The target was a bacterial DUF6429 domain-containing protein, possibly a single domain of it, with this sequence: MDDYDHDKVDEFVLALLYLTLHDSYRAWKGFDWDVLDRLYQKGWIDNPRNKAKSVVFTEEGLSRSANLFQQYFSKQDEKPR

The starting design was an 84-residue minibinder: SMLTVKEIREEFKKIFRDYLDKVYKGATKKDSEKFQQRLKDLLLNNMKSKKVAKYVLPTIEEAARKNAKFMAENPDEELRSLNS

Predicted complex (target, then binder):
Amino acid sequence: MDDYDHDKVDEFVLALLYLTLHDSYRAWKGFDWDVLDRLYQKGWIDNPRNKAKSVVFTEEGLSRSANLFQQYFSKQDEKPR
Amino acid sequence: SMLTVKEIREEFKKIFRDYLDKVYKGATKKDSEKFQQRLKDLLLNNMKSKKVAKYVLPTIEEAARKNAKFMAENPDEELRSLNS
Repeated sequence: MDDYDHDKVDEFVLALLYLTLHDSYRAWKGFDWDVLDRLYQKGWIDNPRNKAKSVVFTEEGLSRSANLFQQYFSKQDEKPR
Repeated sequence: SMLTVKEIREEFKKIFRDYLDKVYKGATKKDSEKFQQRLKDLLLNNMKSKKVAKYVLPTIEEAARKNAKFMAENPDEELRSLNS
């Protein structure tokens, strides 16, 4: 059986970024550069290697972050119908 | 008893504010460790899957440590987060 890979960790980290969502599109740079680089390569955040104190979600990244946070941490899925 | 997404974010804001108050006054190592433990507990207590929680525990602990450091270094950015 395959070992857990970076993709599952990266999705979990993307979900954790939702916790610090602010200014509509931003989250704290509170993770290792290796993880942040992978999130960038996956198209979920803008390039994190800049002077800003926060990362900027892409449109896809923000939507995915919110959904993943709900999937990991919600008492119940809110799926209409 | 798990919280909703909104409730988790509101609880995080309370944990965040408590630690931010300490940061302005010169937070100790114990203050940082308390913040980290509260964040870790918030996340672990509200995860649906215990299997996934065990797998990502090191990631949660690193996130707690890095976010405590981020708060101590960037109190103005954290203040904006309280207002979001």

The site on the target combined a hydrophobic helical surface, including Phe12, Leu16, Leu19, Phe69, Tyr72 and Phe73, with Trp28 on a strand and the loop from Lys29 to Asp32. The binder met it with three helices and their adjoining loops. All structures and changes in binding described here were predicted by computation, and none was checked by experiment. Each round introduced mutations into the incumbent, the best design up to that point.

In round 1, V5I/R80V was predicted to be unfavorable for binding. Position 5, in the binder's first helix, lay against target Phe69 whether it held valine or isoleucine. Binder Arg80, in a loop, had no consistent partner, while the valine replacing it reached target Trp28. An added hydrophobic contact does not explain the decline. The starting design was kept.

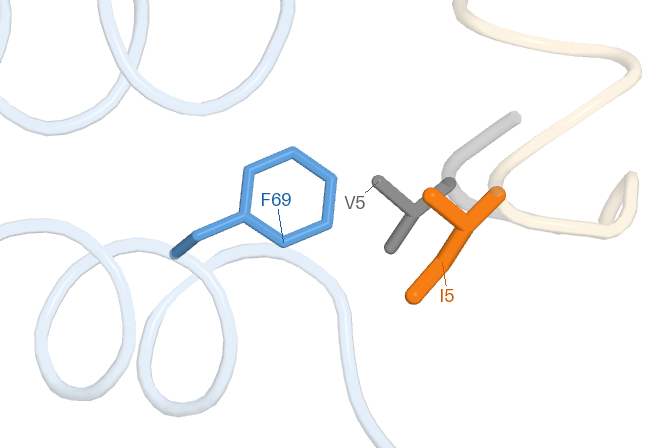
V5I beside target Phe69, with the old side chain in gray, the new one in orange and the target residue in blue. Here and below, any dashes link polar atoms that lie close in one sampled model; the text counts only contacts that most of the models share.

With L43Y/A63E, in round 2, the binder was expected to hold the target far more loosely. Leu43 in its second helix had rested on target Leu16 and Phe73, and Ala63 in its third helix on target Phe31. The variant could not be placed reliably and was dropped. A bulky phenol and a carboxylate may each fit poorly among these nonpolar side chains.

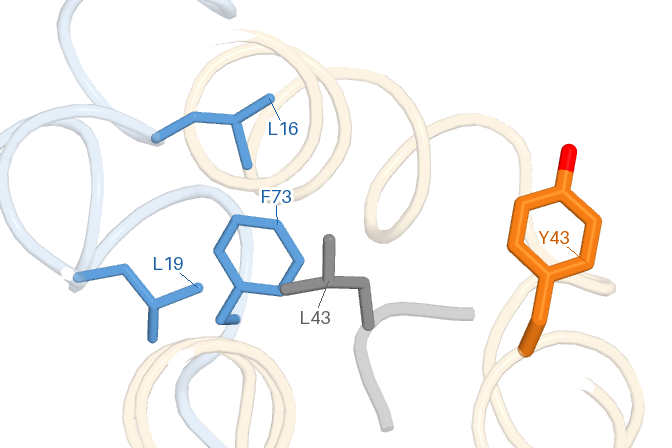
L43Y with target Leu16, Leu19 and Phe73.

Round 3, I60Y/A63I, lowered computed binding relative to the incumbent. In the binder's third helix, Tyr60 kept the contact that isoleucine had made with target Phe12. Ile63 touched target Phe12 and Leu16 as well as Phe31, the alanine's only partner. The larger side chains may have crowded the interface, a reminder that more contact need not mean a better fit. Neither was retained.

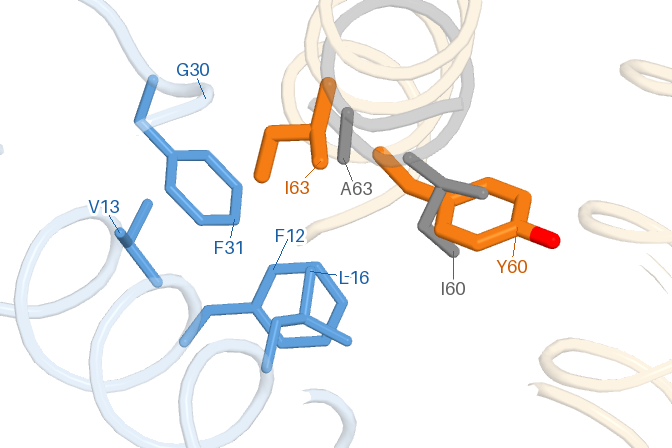
I60Y/A63I with target Phe12, Val13, Leu16 and Phe31.

In round 4, F12L/N74E was modelled as unfavorable for binding. The binder's own Phe12, in the first helix, had spanned target Leu19, Thr20 and Trp28, but leucine reached only Leu19. Binder Asn74, in a loop, had touched target Lys53, and glutamate found no lasting partner despite its complementary charge. The loss of the broad aromatic ring was a plausible cost, though either mutation could have contributed. The incumbent stood.

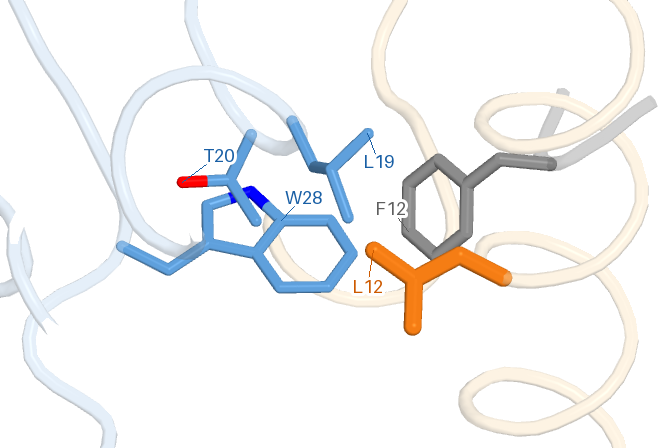
F12L with target Leu19, Thr20 and Trp28.

The round 5 variant, T59S/E77L, was predicted to bind more loosely. Thr59 in the binder's third helix had met target Phe12, whereas serine, lacking the methyl group, met target Val9. Binder loop position 77 only grazed the target in either form. The binder also shifted, bringing its Leu43 onto target Phe12 and taking its Val56 off. This rearranged packing may have been less snug, and the variant was set aside.

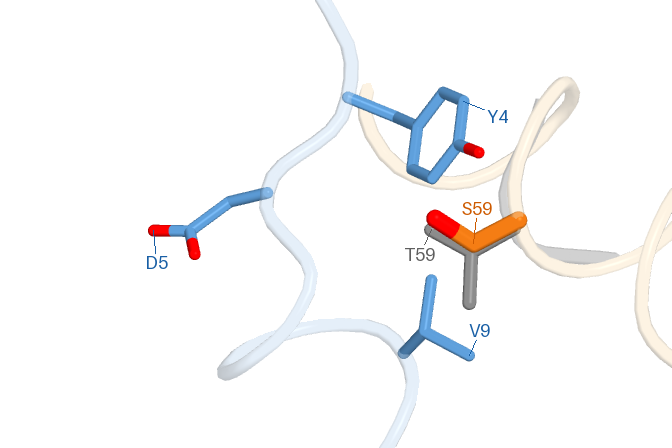
T59S with target Tyr4, Asp5 and Val9.

In round 6, K48Y/Y55L brought modelled binding down. Binder Lys48, in the loop after the second helix, had formed a salt bridge with target Asp77 and hydrogen bonds to the backbone of target Gln71 and Tyr72. Tyrosine kept only the packing against target Ser74 and Lys75. In the binder's third helix, Leu55 lost the contact that tyrosine had made with target Tyr4. Both mutations removed interactions, and neither was kept.

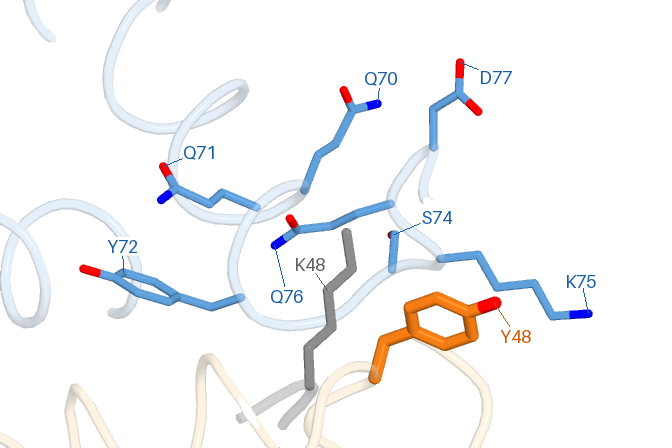
K48Y with target Gln71, Tyr72, Ser74, Lys75 and Asp77.

L43N/K66V, in round 7, was predicted to be strongly unfavorable for binding. Asparagine put a polar amide where binder Leu43 had met target Leu16 and Phe73. Valine removed the charge of Lys66 in the binder's third helix, which had lain against target Phe31 and paired with target Asp32. No dependable model of the complex emerged, so the cost of burying an amide remains an inference. The starting design stayed in place.

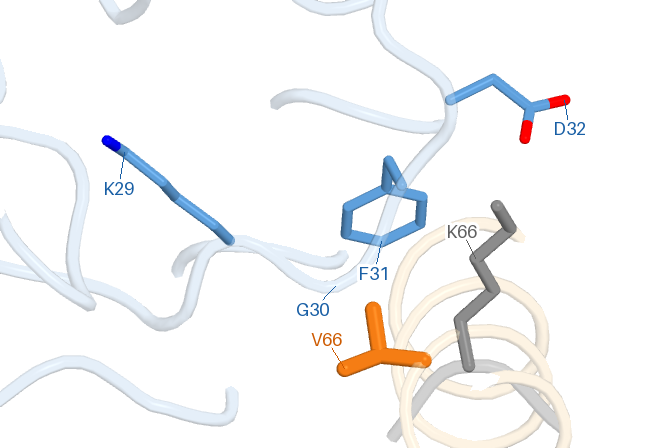
K66V with the target loop from Lys29 to Asp32.

With V56F/K66L, in round 8, the binder was expected to bind more tightly. Val56 in its third helix had touched only target Phe12, while phenylalanine also reached target Lys8 and Tyr72. Binder Leu66 stayed against target Asp32, giving up the salt bridge and the contact with target Phe31.

The binder shifted so that its Lys13, Leu43 and Thr59 gained contacts with target Trp28, Phe12 and Lys8, respectively. Its Val52 left target Tyr72, and its Glu62 no longer sat near the like charge of target Asp32. Aromatic packing and reduced repulsion could both have helped, but the two mutations were not tested apart. This variant became the incumbent.

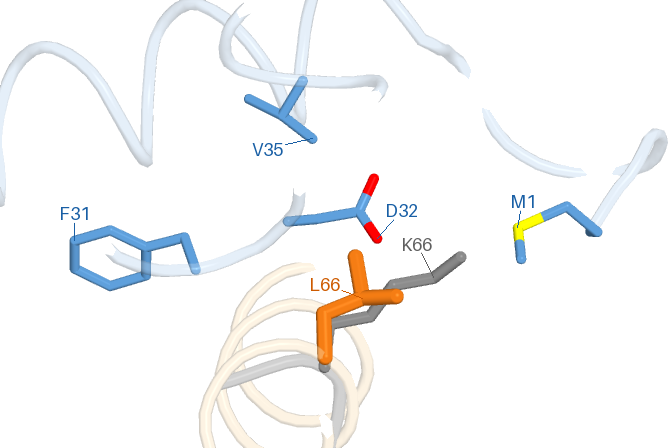
K66L with target Met1, Phe31, Asp32 and Val35.

In round 9, K13G/F56S sent computed binding far below that of the new incumbent. Serine removed the binder ring that had touched target Lys8, Phe12 and Tyr72. Glycine removed the side chain lying on target Trp28 and may also have destabilized the binder's first helix. The variant had no trustworthy placement on the target and was discarded.

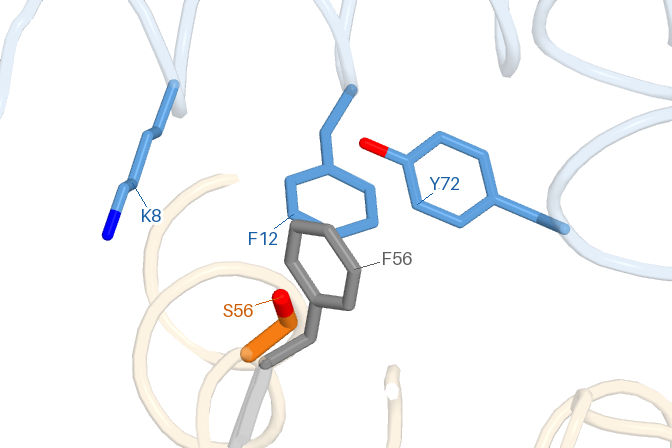
F56S with target Lys8, Phe12 and Tyr72.

Round 10, K48E/T59I, was modelled as unfavorable for binding. By now binder Lys48 held the target only through a main-chain hydrogen bond to Tyr72, which glutamate preserved. Binder Ile59 kept the threonine's contacts with target Val9 and Phe12 but lost Lys8. Binder Phe56 also left target Lys8, binder Phe12 left target Trp28, and binder Asn67 lost a backbone hydrogen bond to target Phe31. These scattered losses suggest a poorer overall fit, and the incumbent remained.

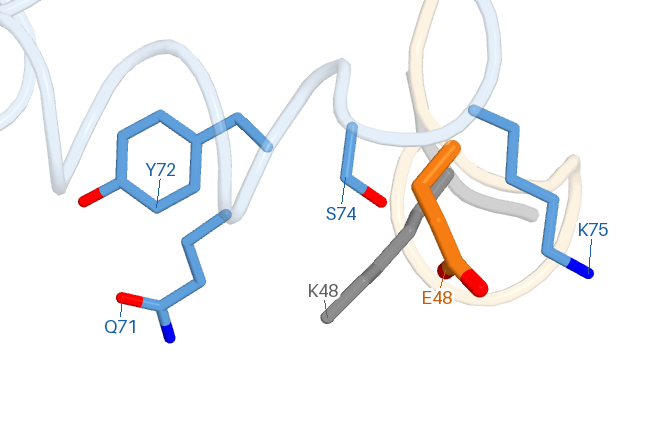
K48E with target Gln71, Tyr72, Ser74 and Lys75.

The round 11 variant, Y55A/S84Q, was predicted to bind about as well as the incumbent. Binder Tyr55 had leaned on target Lys8, and alanine reached the same residue through a backbone hydrogen bond. At the binder's C terminus, glutamine gave up the serine's contacts with target His22 and Lys53. Neither original side chain appeared essential, unless opposing effects cancelled. The mutations were not carried forward.

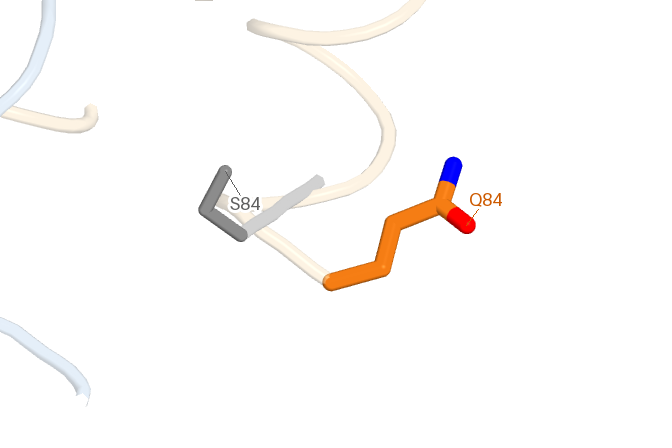
S84Q, with no target residue near enough to be drawn.

In round 12, L43D/M47R cut predicted binding sharply. Binder Leu43 had been nestled against target Phe12, Leu16 and Phe73, and binder Met47, in the following loop, against target Tyr72 and Phe73. The variant could not be positioned with confidence and was rejected. Charges are costly to remove from water, which probably made them poor partners for this hydrophobic patch.

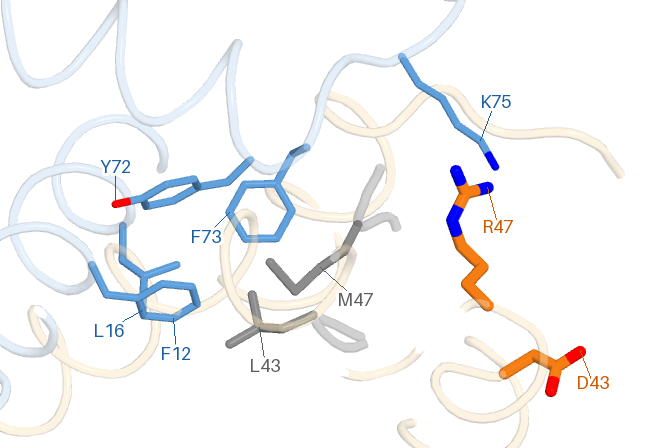
L43D/M47R with target Phe12, Leu16, Tyr72 and Phe73.

K48W/T59G, in round 13, was computed to be highly unfavorable for binding. Tryptophan put a large ring at the binder loop position whose backbone bonded to target Tyr72. Glycine removed the side chain that had met target Lys8, Val9 and Phe12, and it tends to weaken helices. The bound arrangement was too uncertain to show which mattered more, and the incumbent was unchanged.

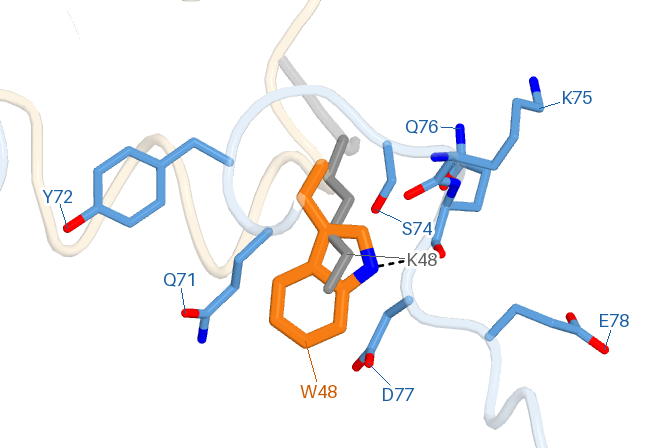
K48W with target Gln71, Tyr72, Lys75 and Asp77.

With I8V/L82F, in round 14, the binder was expected to bind much more loosely. Ile8 in its first helix had touched target Leu19, and Leu82 in its terminal loop had touched target Trp28. Both replacements stayed hydrophobic, one smaller and one larger, yet no reliable complex was obtained. The earlier contacts do not account for so large a loss. The pair was dropped.

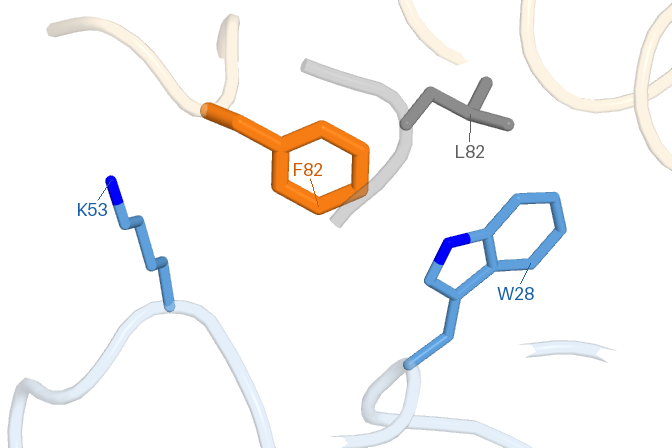
L82F with target Trp28 and Lys53.

In round 15, E78V/L82E raised predicted binding far above the incumbent's. Both positions lay in the binder's terminal loop. Glu78 had only brushed target Lys29 and Gly30, and valine was similarly peripheral near target Lys29 and Lys53. Binder Glu82 gave up the leucine's contact with target Trp28 and found no stable replacement.

Elsewhere, binder Lys13, Asn74 and Leu79 gained contacts with target Thr20, Trp33 and Trp28, respectively. Binder Phe12 and Ser81 left target Trp28, and binder Arg80 left target Lys53. The new side chains' own contacts do not explain the gain, which may have come from the loop settling differently. This variant became the incumbent.

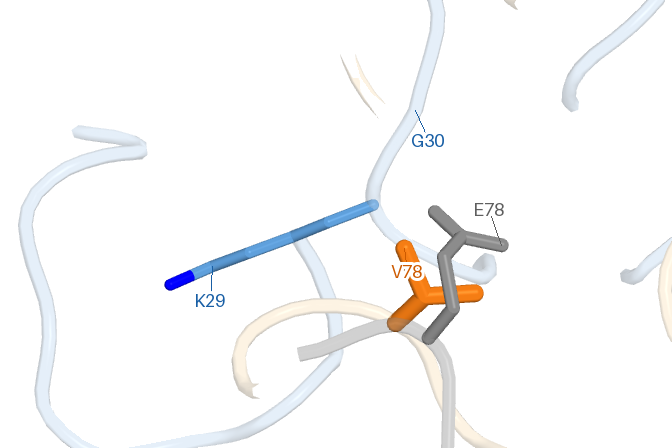
E78V with target Lys29 and Gly30.

Round 16, K48Y/F70Y, was predicted to be strongly unfavorable for binding. In the binder's third helix, Tyr70 covered target Lys29 through Trp33, just as phenylalanine had. Binder Tyr48 kept the backbone hydrogen bond to target Tyr72 and lay against target Tyr72 and Lys75, but lost a backbone hydrogen bond to the latter. Binder Lys13 also left target Thr20. These modest changes hardly explain the size of the decline, although an unsatisfied hydroxyl at position 70 might have contributed. The incumbent was kept.

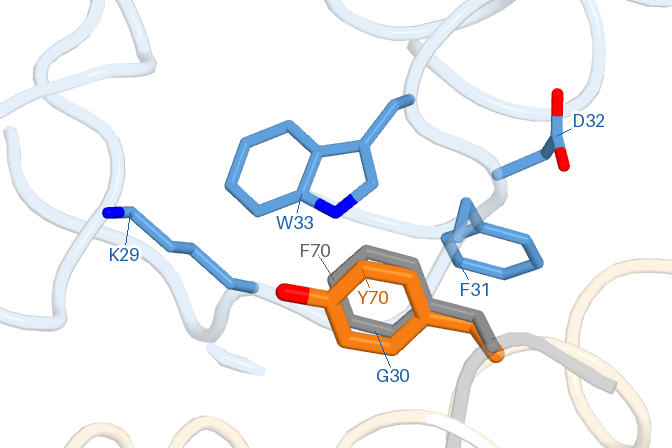
F70Y with target Lys29, Gly30, Phe31, Asp32 and Trp33.

The round 17 variant, S1W/F70R, was modelled as binding far more loosely. The binder's first residue made no persistent contact in either form, which points to position 70 without proving it responsible. Arginine formed hydrogen bonds to the backbone of target Lys29 and Phe31, but lost the ring's packing on target Lys29 and Asp32. Binder Phe12 regained target Trp28, while binder Lys13 left target Thr20, binder Phe56 left target Phe12, and binder Asn67 lost its backbone pairing with target Phe31. The new hydrogen bonds apparently did not make up for these losses, and the variant was not adopted.

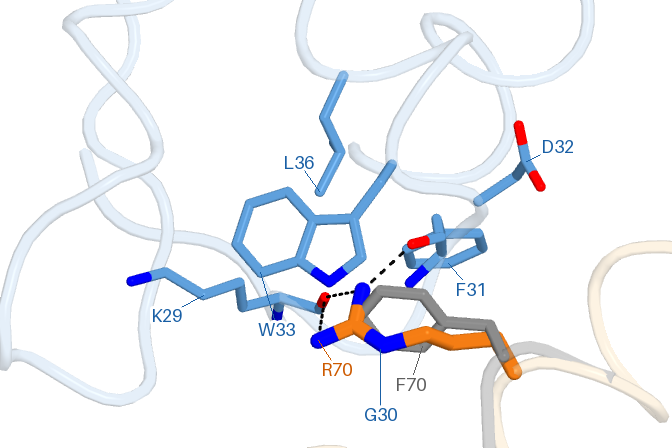
F70R with target Lys29 through Trp33 and Leu36.

The best design overall came from round 15. It carried V56F/K66L/E78V/L82E, had a confidently modelled interface, and was predicted to bind far better than the start.

Its sequence was: SMLTVKEIREEFKKIFRDYLDKVYKGATKKDSEKFQQRLKDLLLNNMKSKKVAKYFLPTIEEAARLNAKFMAENPDEVLRSENS

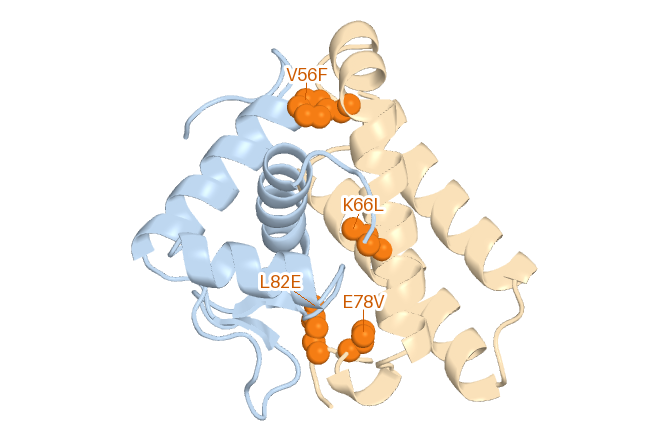
The final complex, with the target in pale blue, the binder in pale orange and the V56F/K66L/E78V/L82E side chains as orange spheres.

The predictions favored a binder that surrounded target Phe12 and its hydrophobic neighbors with well-fitted side chains: leucine at binder position 43, methionine at 47, phenylalanine at 56, threonine at 59 and isoleucine at 60, with a small alanine at 63. Binder Ile8 and Phe12 covered target Leu19, while binder Lys13, Phe16 and Leu79 met target Trp28. Along target Lys29 to Trp33, the preferred design offered the plain aromatic ring of Phe70, backbone hydrogen bonding from Asn67 and a leucine at 66, with no need for a salt bridge there. It also kept Lys48, whose backbone bonded to target Tyr72 and Lys75, and combined Val78 with Glu82 in its terminal loop.

Because mutations came in pairs, preferences at single positions remain inferences. Within that limit, the predictions argued against polar, charged or oversized residues at binder position 43, added bulk at 60 and 63, smaller side chains at 12, 56 and 59, glycine in the contacting helices, and replacement of Lys48 or Phe70.